Client: My target is a bacterial DUF433 domain-containing protein, possibly just one domain of it: MVTTGSGSELIVRKPRVQGGEPVIRGTRVPVRSIVIATQEYDGDLARVAHAFTIDEAAVRAALAYYERHTADIDRSIWEHEQAALS

The starting binder is this nanobody: QVQLQESGGGLVQAGGSLRLSCAASGHTSSIYAMGWFRQAPGKEREFVGAINRILGSTSYADSVKDRFTISRDNAKNTVYLEMNNLKPEDTAVYYCAASKSLVVKYMRESNVAYWGQGTQVTVSS

The two are predicted to dock like this:
Amino acid sequence: MVTTGSGSELIVRKPRVQGGEPVIRGTRVPVRSIVIATQEYDGDLARVAHAFTIDEAAVRAALAYYERHTADIDRSIWEHEQAALS
Amino acid sequence: QVQLQESGGGLVQAGGSLRLSCAASGHTSSIYAMGWFRQAPGKEREFVGAINRILGSTSYADSVKDRFTISRDNAKNTVYLEMNNLKPEDTAVYYCAASKSLVVKYMRESNVAYWGQGTQVTVSS
Repeated sequence: MVTTGSGSELIVRKPRVQGGEPVIRGTRVPVRSIVIATQEYDGDLARVAHAFTIDEAAVRAALAYYERHTADIDRSIWEHEQAALS
Repeated sequence: QVQLQESGGGLVQAGGSLRLSCAASGHTSSIYAMGWFRQAPGKEREFVGAINRILGSTSYADSVKDRFTISRDNAKNTVYLEMNNLKPEDTAVYYCAASKSLVVKYMRESNVAYWGQGTQVTVSS
């Protein structure tokens, strides 16, 4: 018997954490940052996990979240980049 | 600086099966989605299907869903298209395509970064 459980709970939104953007549960690490780092590390998920001190399972959960919420996360990336330029 | 090489095309009888391969070489680490498009004579090139190389998720065109399967071998930087129950309408040049997008369902001609040269598939009745 296989219990499916908590994968979707790994990505949460809390109003006081990162302006409410989706983060890895128990951290302030946004899905946006995982997406960027996955590209920077050329898909090496172990390096991404190590850089943020999270499990690879959390990295995969963030990337799966991104596939389901692509427009939302892309907008977050764009907004973060615009704020850095101002 | 990424090259895509298709193989496995040929002539097959209707109802038969064929497996295409696409081997990627060069700087492939930033290629997250790979897949297939096809172009029949006199028609526009159309999406067939694609796979996310990191997550293993797939997306297929409705016309080939349930008959075609895409798989990957990341150790060989290779993606496969298994085509079953082939019909004369599947006759086309099949092109391997690669994208830097992390999202396979958005694979479109406009966001393909690299194309293969194409391999002919001919399905006879």

How does it sit on the target?

Consultant: All structures and effects here come from computation, not experiment. Numbering runs sequentially along each chain, without an antibody scheme.

In CDR1, Ser29 hydrogen-bonds to Asp42 and Tyr32 rests against Gly43, both in a target loop. The other contacts involve target helices. In CDR2, Leu55 lies across target Leu63, Ala64 and Glu67, while Asn52 and Ser57 hydrogen-bond to that glutamate. In CDR3, Leu102 nestles against target Thr38, Gln39 and Tyr66, and Val103 against target Tyr66, Glu67 and Thr70. Binder Lys105 hydrogen-bonds to the Glu67 backbone, and binder Tyr106 leans on Thr70. This design is our initial baseline.

Client: What happens to affinity when p.Leu55Ile/p.Ser57Pro is introduced into the binder?

Consultant: Predicted affinity falls sharply. No reliable binding arrangement emerges, so the new contacts are unknown. Proline lacks the hydroxyl that serine offers target Glu67, and isoleucine branches nearer the backbone than leucine, which may spoil the fit against the helix. Either change could be responsible.

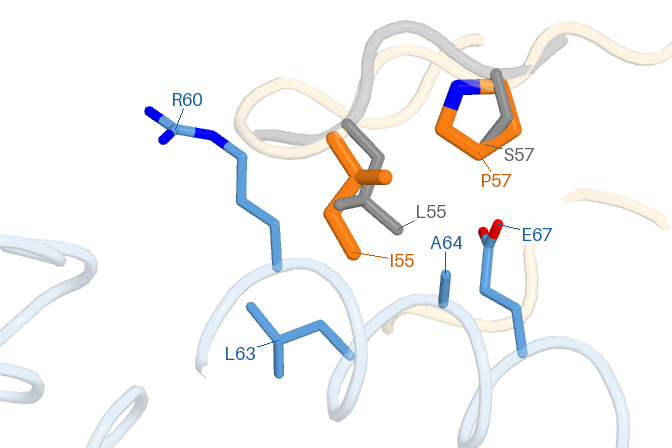
The p.Leu55Ile/p.Ser57Pro mutant laid onto the baseline pose, with old side chains gray, new ones orange, and target Arg60, Leu63, Ala64 and Glu67 blue. In every panel, a dashed line is a polar contact in that particular model; the text follows the consensus of the predictions, so the two can differ.

Client: Suppose I say p.Leu55Asn/p.Tyr106Arg would impair recognition of the target. True?

Consultant: True, predicted recognition is severely impaired, and the mutant cannot be placed with confidence. Polar asparagine plausibly suits target Leu63 and Ala64 less well than leucine does, but the ring resting on target Thr70 is removed too.

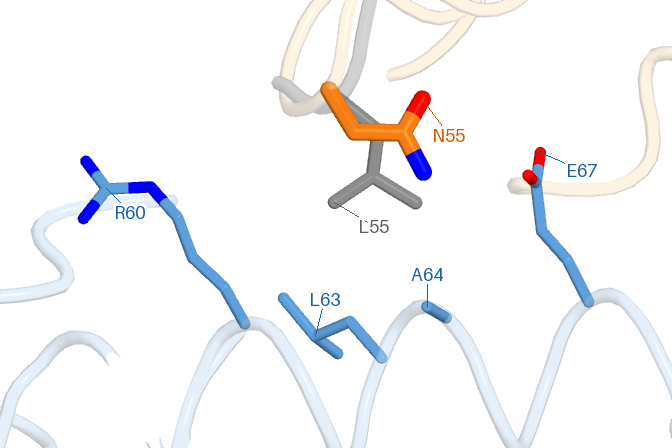
The p.Leu55Asn change laid onto the baseline pose, beside target Arg60, Leu63, Ala64 and Glu67.

Client: Is p.Asn52Phe/p.Lys100Tyr favourable or unfavourable for binding?

Consultant: Strongly unfavourable, by prediction, with no dependable complex to inspect. Phenylalanine cannot reproduce the hydrogen bond from Asn52 to target Glu67. Lys100 only grazes target Gln39, though a bulky ring there might also be hard to accommodate.

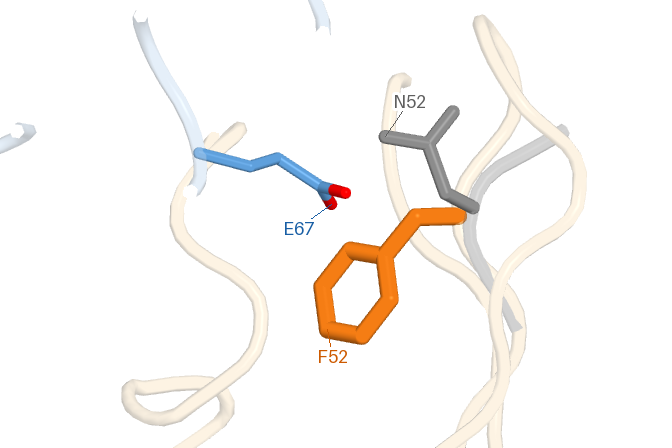
The p.Asn52Phe change laid onto the baseline pose, near target Glu67.

Client: Might the p.Ser29Asn/p.Val104Leu mutant be expected to bind more poorly?

Consultant: No; it is predicted to bind far better, and becomes the baseline. Asn29 only brushes target Asp42, giving up serine's hydrogen bond. However, Leu104 forms a backbone hydrogen bond to target Glu67, which valine hardly reaches. Binder Lys105 trades its bond to the Glu67 backbone for contact with target Thr70, and binder Tyr106 gains a hydrogen bond to target Asp74. CDR3 may be better seated, but neither change can be credited alone.

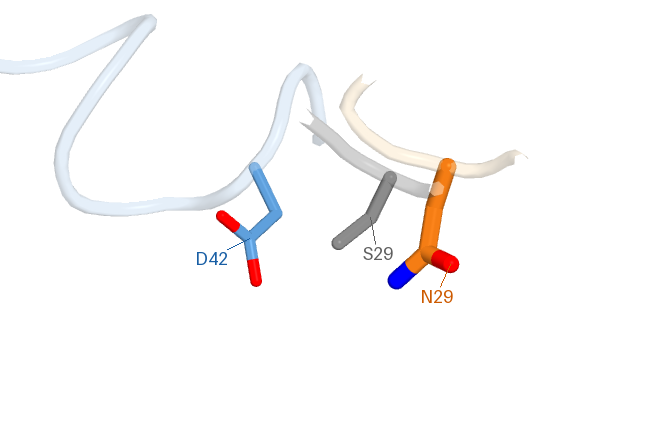
The p.Ser29Asn change beside target Asp42.

Client: What happens to affinity with p.Asn29Tyr/p.Val103Ile?

Consultant: Computed affinity drops steeply, and no convincing pose remains. Both side chains grow, so crowding is possible, either near target Asp42 or where Val103 meets target Tyr66 and Glu67.

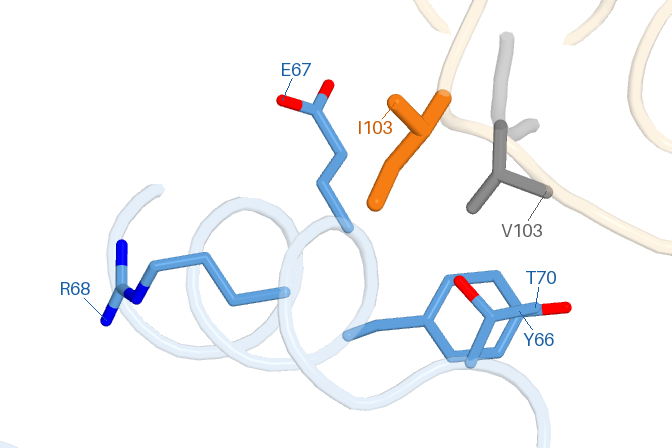
The p.Val103Ile change among target Tyr66, Glu67, Arg68 and Thr70.

Client: Is it true that p.Tyr32Gln/p.Leu55Arg would impair recognition?

Consultant: True; modelled recognition suffers greatly, leaving the binder's placement uncertain. In the baseline, Tyr32 covers target Asp42 and Gly43 and hydrogen-bonds to the Gly43 backbone. Glutamine removes that ring, while arginine brings charge to the nonpolar patch at target Leu63 and Ala64, so two footholds may weaken together.

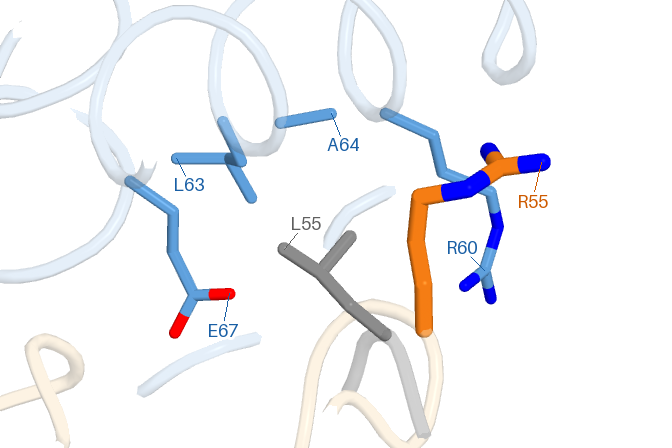
The p.Leu55Arg change laid onto the baseline pose, facing target Arg60, Leu63, Ala64 and Glu67.

Client: Would you call p.Ser30Asn/p.Lys105Tyr favourable or unfavourable?

Consultant: Very unfavourable in the predictions, without a trustworthy pose. Ser30 scarcely meets target Asp42, and Lys105 rests on target Thr70. A rigid ring might fit worse than flexible lysine, but these modest contacts do not explain so large a loss.

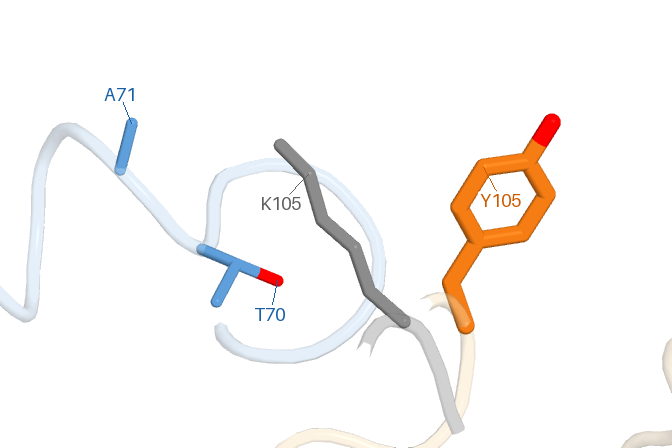
The p.Lys105Tyr change laid onto the baseline pose, near target Thr70 and Ala71.

Client: Should I expect poorer binding from p.Val103Ala/p.Lys105Ser?

Consultant: No; better binding is expected, and both changes enter the baseline. Where valine meets target Tyr66 and Glu67, Ala103 meets Tyr66 and Thr70. Ser105 keeps only a trace of lysine's contact with that threonine. Smaller side chains may let CDR3 settle more easily, though their separate effects are unknown.

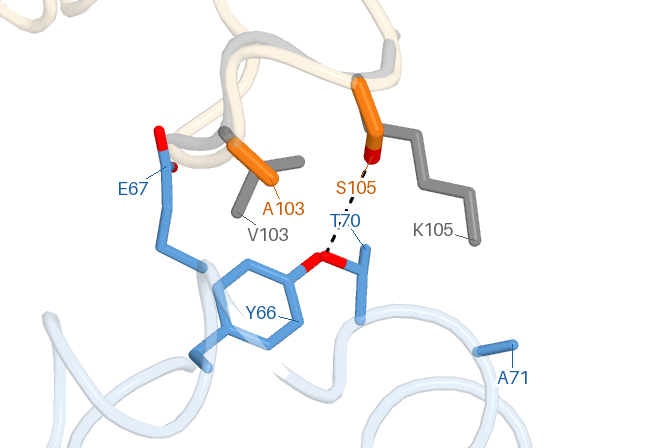
The p.Val103Ala/p.Lys105Ser changes against target Tyr66, Glu67, Thr70 and Ala71.

Client: How does affinity respond to p.Ile54Leu/p.Ser105Asp?

Consultant: Predicted affinity holds steady, so the baseline stays. Leu54 keeps the backbone hydrogen bond to target Arg60, which needs no particular side chain, and contacts target Gly43 instead of Leu63. Asp105 merely skims target Glu67 and Thr70, perhaps explaining why its charge is tolerated. Binder Leu104 loses its packing against Glu67.

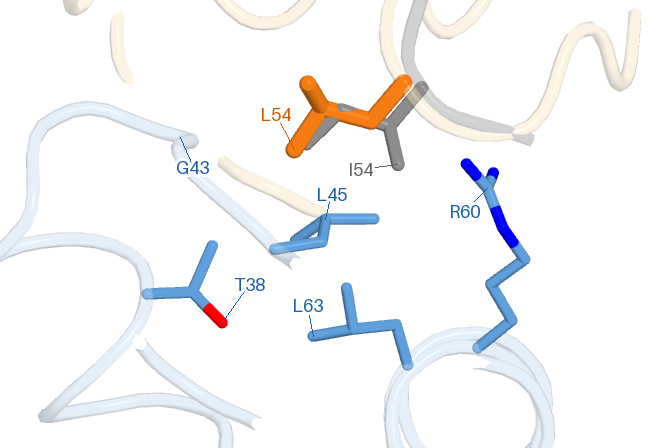
The p.Ile54Leu change amid target Thr38, Gly43, Leu45, Arg60 and Leu63.

Client: Statement: p.Leu104His/p.Ser105Asn would impair recognition. True?

Consultant: True, the predicted impairment is large. His104 hydrogen-bonds to target Glu67 but lacks leucine's packing there, and Asn105 bonds to the same residue's backbone. Elsewhere, binder Tyr32 and Ile54 lose their packing against target Asp42 and Leu63, respectively, and Tyr106 loses its bond to target Asp74. The new hydrogen bonds apparently cannot offset those scattered losses.

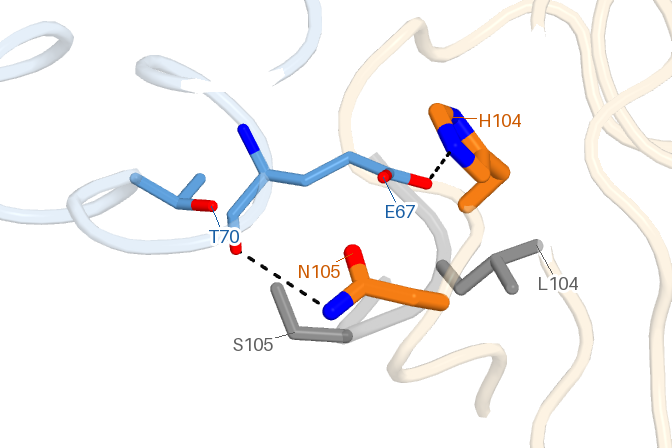
The p.Leu104His/p.Ser105Asn changes beside target Glu67 and Thr70.

Client: State whether p.Asn29Arg/p.Leu104Tyr is favourable or unfavourable.

Consultant: Markedly unfavourable, as computed, and no credible complex results. Asn29 has little contact with target Asp42 to lose, whereas Leu104 fits against target Glu67. Tyrosine may be too bulky there, although arginine could also contribute.

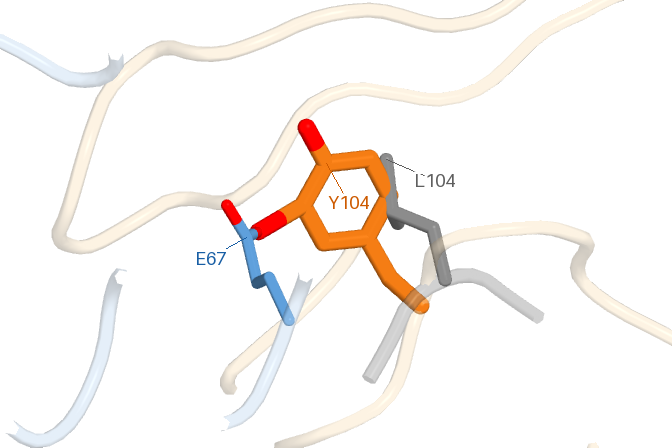
The p.Leu104Tyr change next to target Glu67.

Client: Might p.Ala103Val/p.Leu104Val bind more poorly?

Consultant: No; predicted binding is similar, and the baseline is kept. Val103 contacts target Tyr66, Glu67 and Thr70, and Val104 retains the backbone bond to Glu67. Binder Leu55 gains contact with that glutamate, while binder Leu102 and Tyr106 lose target Val35 and Asp74, respectively. Both starting valines are restored here, which suggests that the Ala103 and Leu104 pair is dispensable once Asn29 and Ser105 are present.

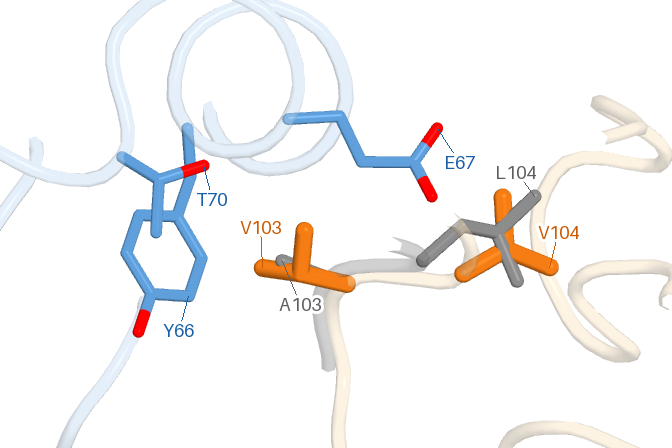
The p.Ala103Val/p.Leu104Val changes along target Tyr66, Glu67 and Thr70.

Client: What does p.Leu55Thr/p.Leu104Phe do to affinity?

Consultant: Modelled affinity falls a long way, and the binder sits differently. Thr55 abandons leucine's patch at target Leu63 and Ala64, only brushing Tyr66 and Glu67. Phe104 leaves target Glu67 for Thr70 and Asp74, bonding to the latter through its backbone. A weakened CDR2 anchor, a bulkier CDR3 or both could drive the move.

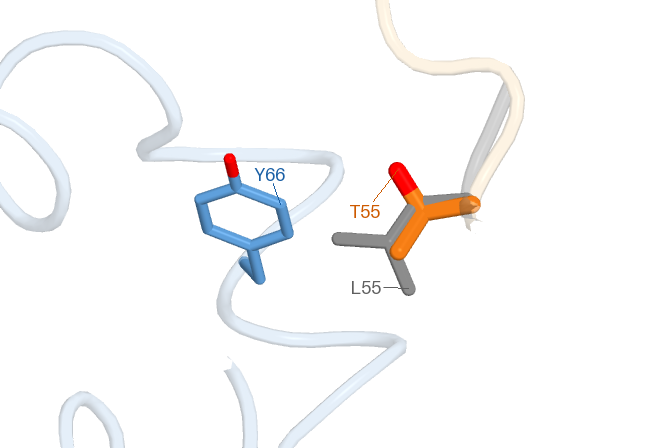
The p.Leu55Thr change near target Tyr66, with the old binder laid onto the new pose.

Client: Would it be true to say p.Tyr32Phe/p.Tyr106Glu impairs recognition?

Consultant: Not true; predicted recognition stays steady, and the baseline is unchanged. Phe32 still covers target Asp42 and Gly43 and adds Gln39. Glu106 keeps contact with target Thr70, but replaces tyrosine's hydrogen bond to target Asp74 with a nearby like charge. A gain at one site may cancel a cost at the other.

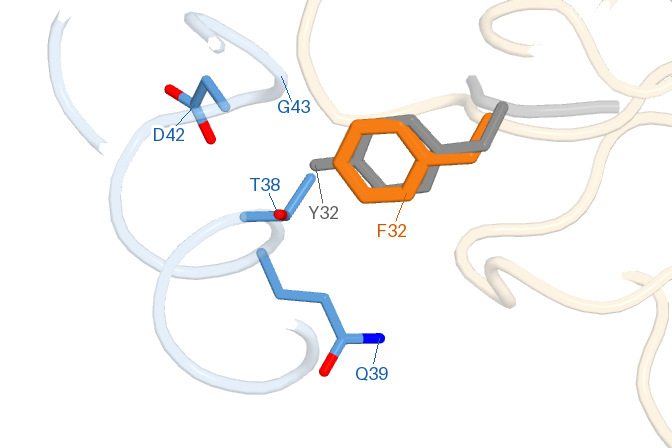
The p.Tyr32Phe change beside target Thr38, Gln39, Asp42 and Gly43.

Client: Is p.Tyr32Leu/p.Leu102Ala favourable or unfavourable?

Consultant: It is predicted to be highly unfavourable, with no well-defined placement. Leu102 sits among target Val35, Thr38, Gln39 and Tyr66, a space alanine probably cannot fill. Losing the flat ring over target Gly43 may matter as well.

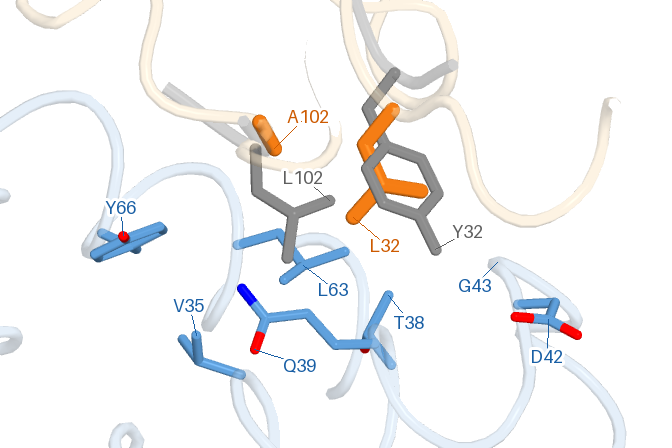
The p.Tyr32Leu/p.Leu102Ala changes with target Val35, Thr38, Gln39, Asp42, Gly43 and Tyr66.

Client: Might p.Tyr32Glu/p.Leu104His be expected to bind more poorly?

Consultant: Yes, much poorer binding is expected. In a different pose, Glu32 leaves the target loop and hardly reaches target Gln39, while His104 hydrogen-bonds to target Asp74 instead of Glu67. Repulsion from target Asp42 is plausible, but both mutants carrying His104 fare badly, so glutamate cannot take all the blame.

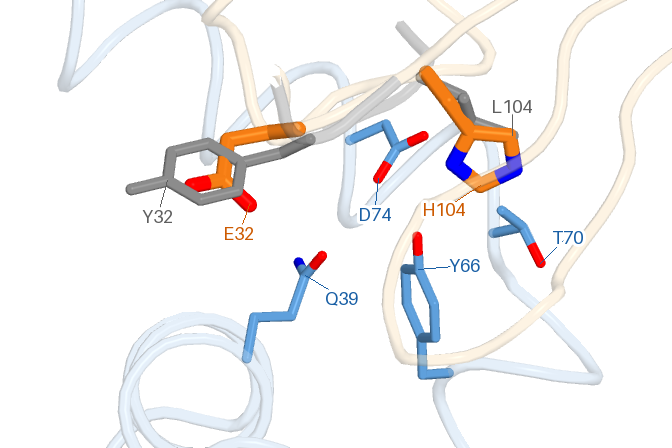
The p.Tyr32Glu/p.Leu104His changes near target Gln39, Tyr66, Thr70 and Asp74, with the old binder laid onto the new pose.

Client: What happens to affinity when p.Tyr32Phe/p.Tyr106Lys is introduced?

Consultant: Predicted affinity rises, making this the baseline. Phe32 again adds target Gln39 to its contacts, and binder Lys100 gains a backbone hydrogen bond to that glutamine. Lys106 lies against target Thr70 and forms a salt bridge with target Asp74, replacing tyrosine's hydrogen bond. This mutant differs from p.Tyr32Phe/p.Tyr106Glu only at position 106, so lysine outperforms glutamate there, most likely through charge complementarity. The contribution of Phe32 alone remains unresolved.

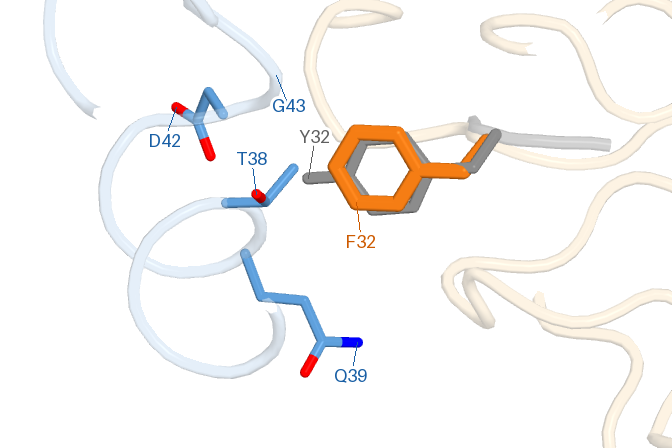
The p.Tyr32Phe change with target Thr38, Gln39, Asp42 and Gly43.

Client: Statement: p.Leu102Phe/p.Leu104Lys would impair recognition. True?

Consultant: True, computed recognition is heavily impaired. Phe102 keeps target Tyr66 but exchanges Val35, Thr38 and Gln39 for Leu63 and Glu67. Lys104 still rests against target Glu67, bonding backbone to backbone. The pose shifts, pulling binder Phe32 off the target loop and binder Ile54 off target Leu63. Possibly the ring cannot fit where leucine does.

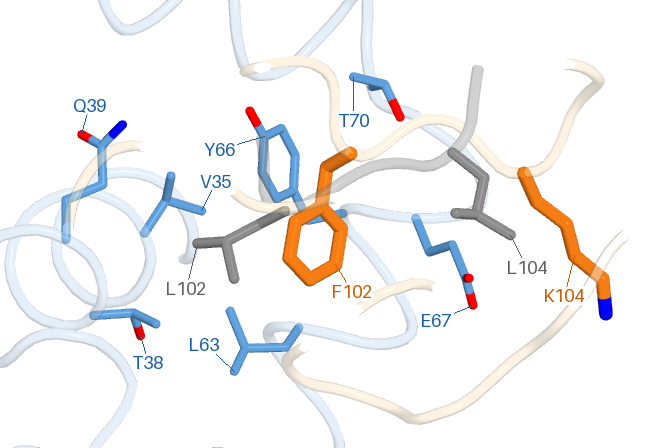
The p.Leu102Phe/p.Leu104Lys changes among target Val35, Thr38, Gln39, Leu63, Tyr66 and Glu67.

Client: Tell me whether p.Ser30Glu/p.Asn52Asp is favourable or unfavourable.

Consultant: Strongly unfavourable, according to the predictions. Glu30 finds no lasting contact, where serine grazes target Asp42. Asp52 turns a faint, neutral contact with target Glu67 into a close pairing of negative charges, and binder Ser57 loses its bond to that glutamate. Binder Ile54 slips from target Leu63 to Gly43. New hydrogen bonds, from binder Arg53 to the target's Asp42 backbone and from the binder's Ser105 backbone to Glu67, do not compensate. Repulsion is a likely cause, though not isolated.

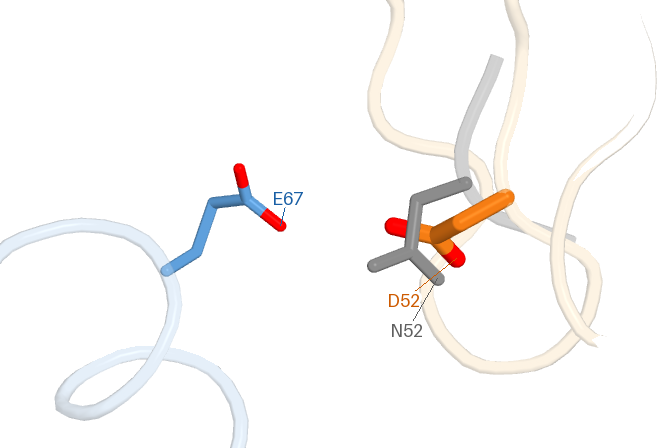
The p.Asn52Asp change beside target Glu67.

Client: Which design comes out best overall?

Consultant: The one carrying p.Ser29Asn/p.Tyr32Phe/p.Val103Ala/p.Val104Leu/p.Lys105Ser/p.Tyr106Lys: QVQLQESGGGLVQAGGSLRLSCAASGHTNSIFAMGWFRQAPGKEREFVGAINRILGSTSYADSVKDRFTISRDNAKNTVYLEMNNLKPEDTAVYYCAASKSLALSKMRESNVAYWGQGTQVTVSS

It is predicted to bind far better than the start, with a confidently modelled interface. In that complex, Asn29 rests against target Asp42 and Ser105 hydrogen-bonds to target Thr70.

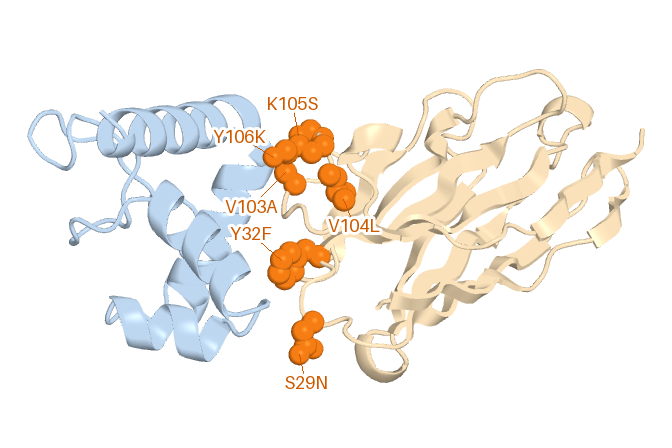
The whole final complex, with the target pale blue, the binder pale orange and side chains that differ from the start as orange spheres.

Client: So what does this target want from a binder?

Consultant: The predictions favour moderately sized nonpolar side chains against its helices: binder Leu55 on target Leu63 and Ala64, and binder Leu102 among target Val35, Thr38, Gln39 and Tyr66. Near target Tyr66, Glu67 and Thr70, binder positions 103 and 104 accept alanine with leucine, or two valines, and serine suits 105. Over the target's Asp42 and Gly43 loop, they favour an aromatic ring at binder position 32, with asparagine nearby at 29.

The acidic residues call for complementary partners: hydrogen bonds from binder Ser57 and the position 104 backbone to target Glu67, and lysine at 106 facing target Asp74.

The predictions argue against polar replacements at binder position 55, aspartate or phenylalanine at 52, proline at 57, rings at 104, and shrinking or enlarging Leu102. Each warning comes from paired changes, so none is established for a single position.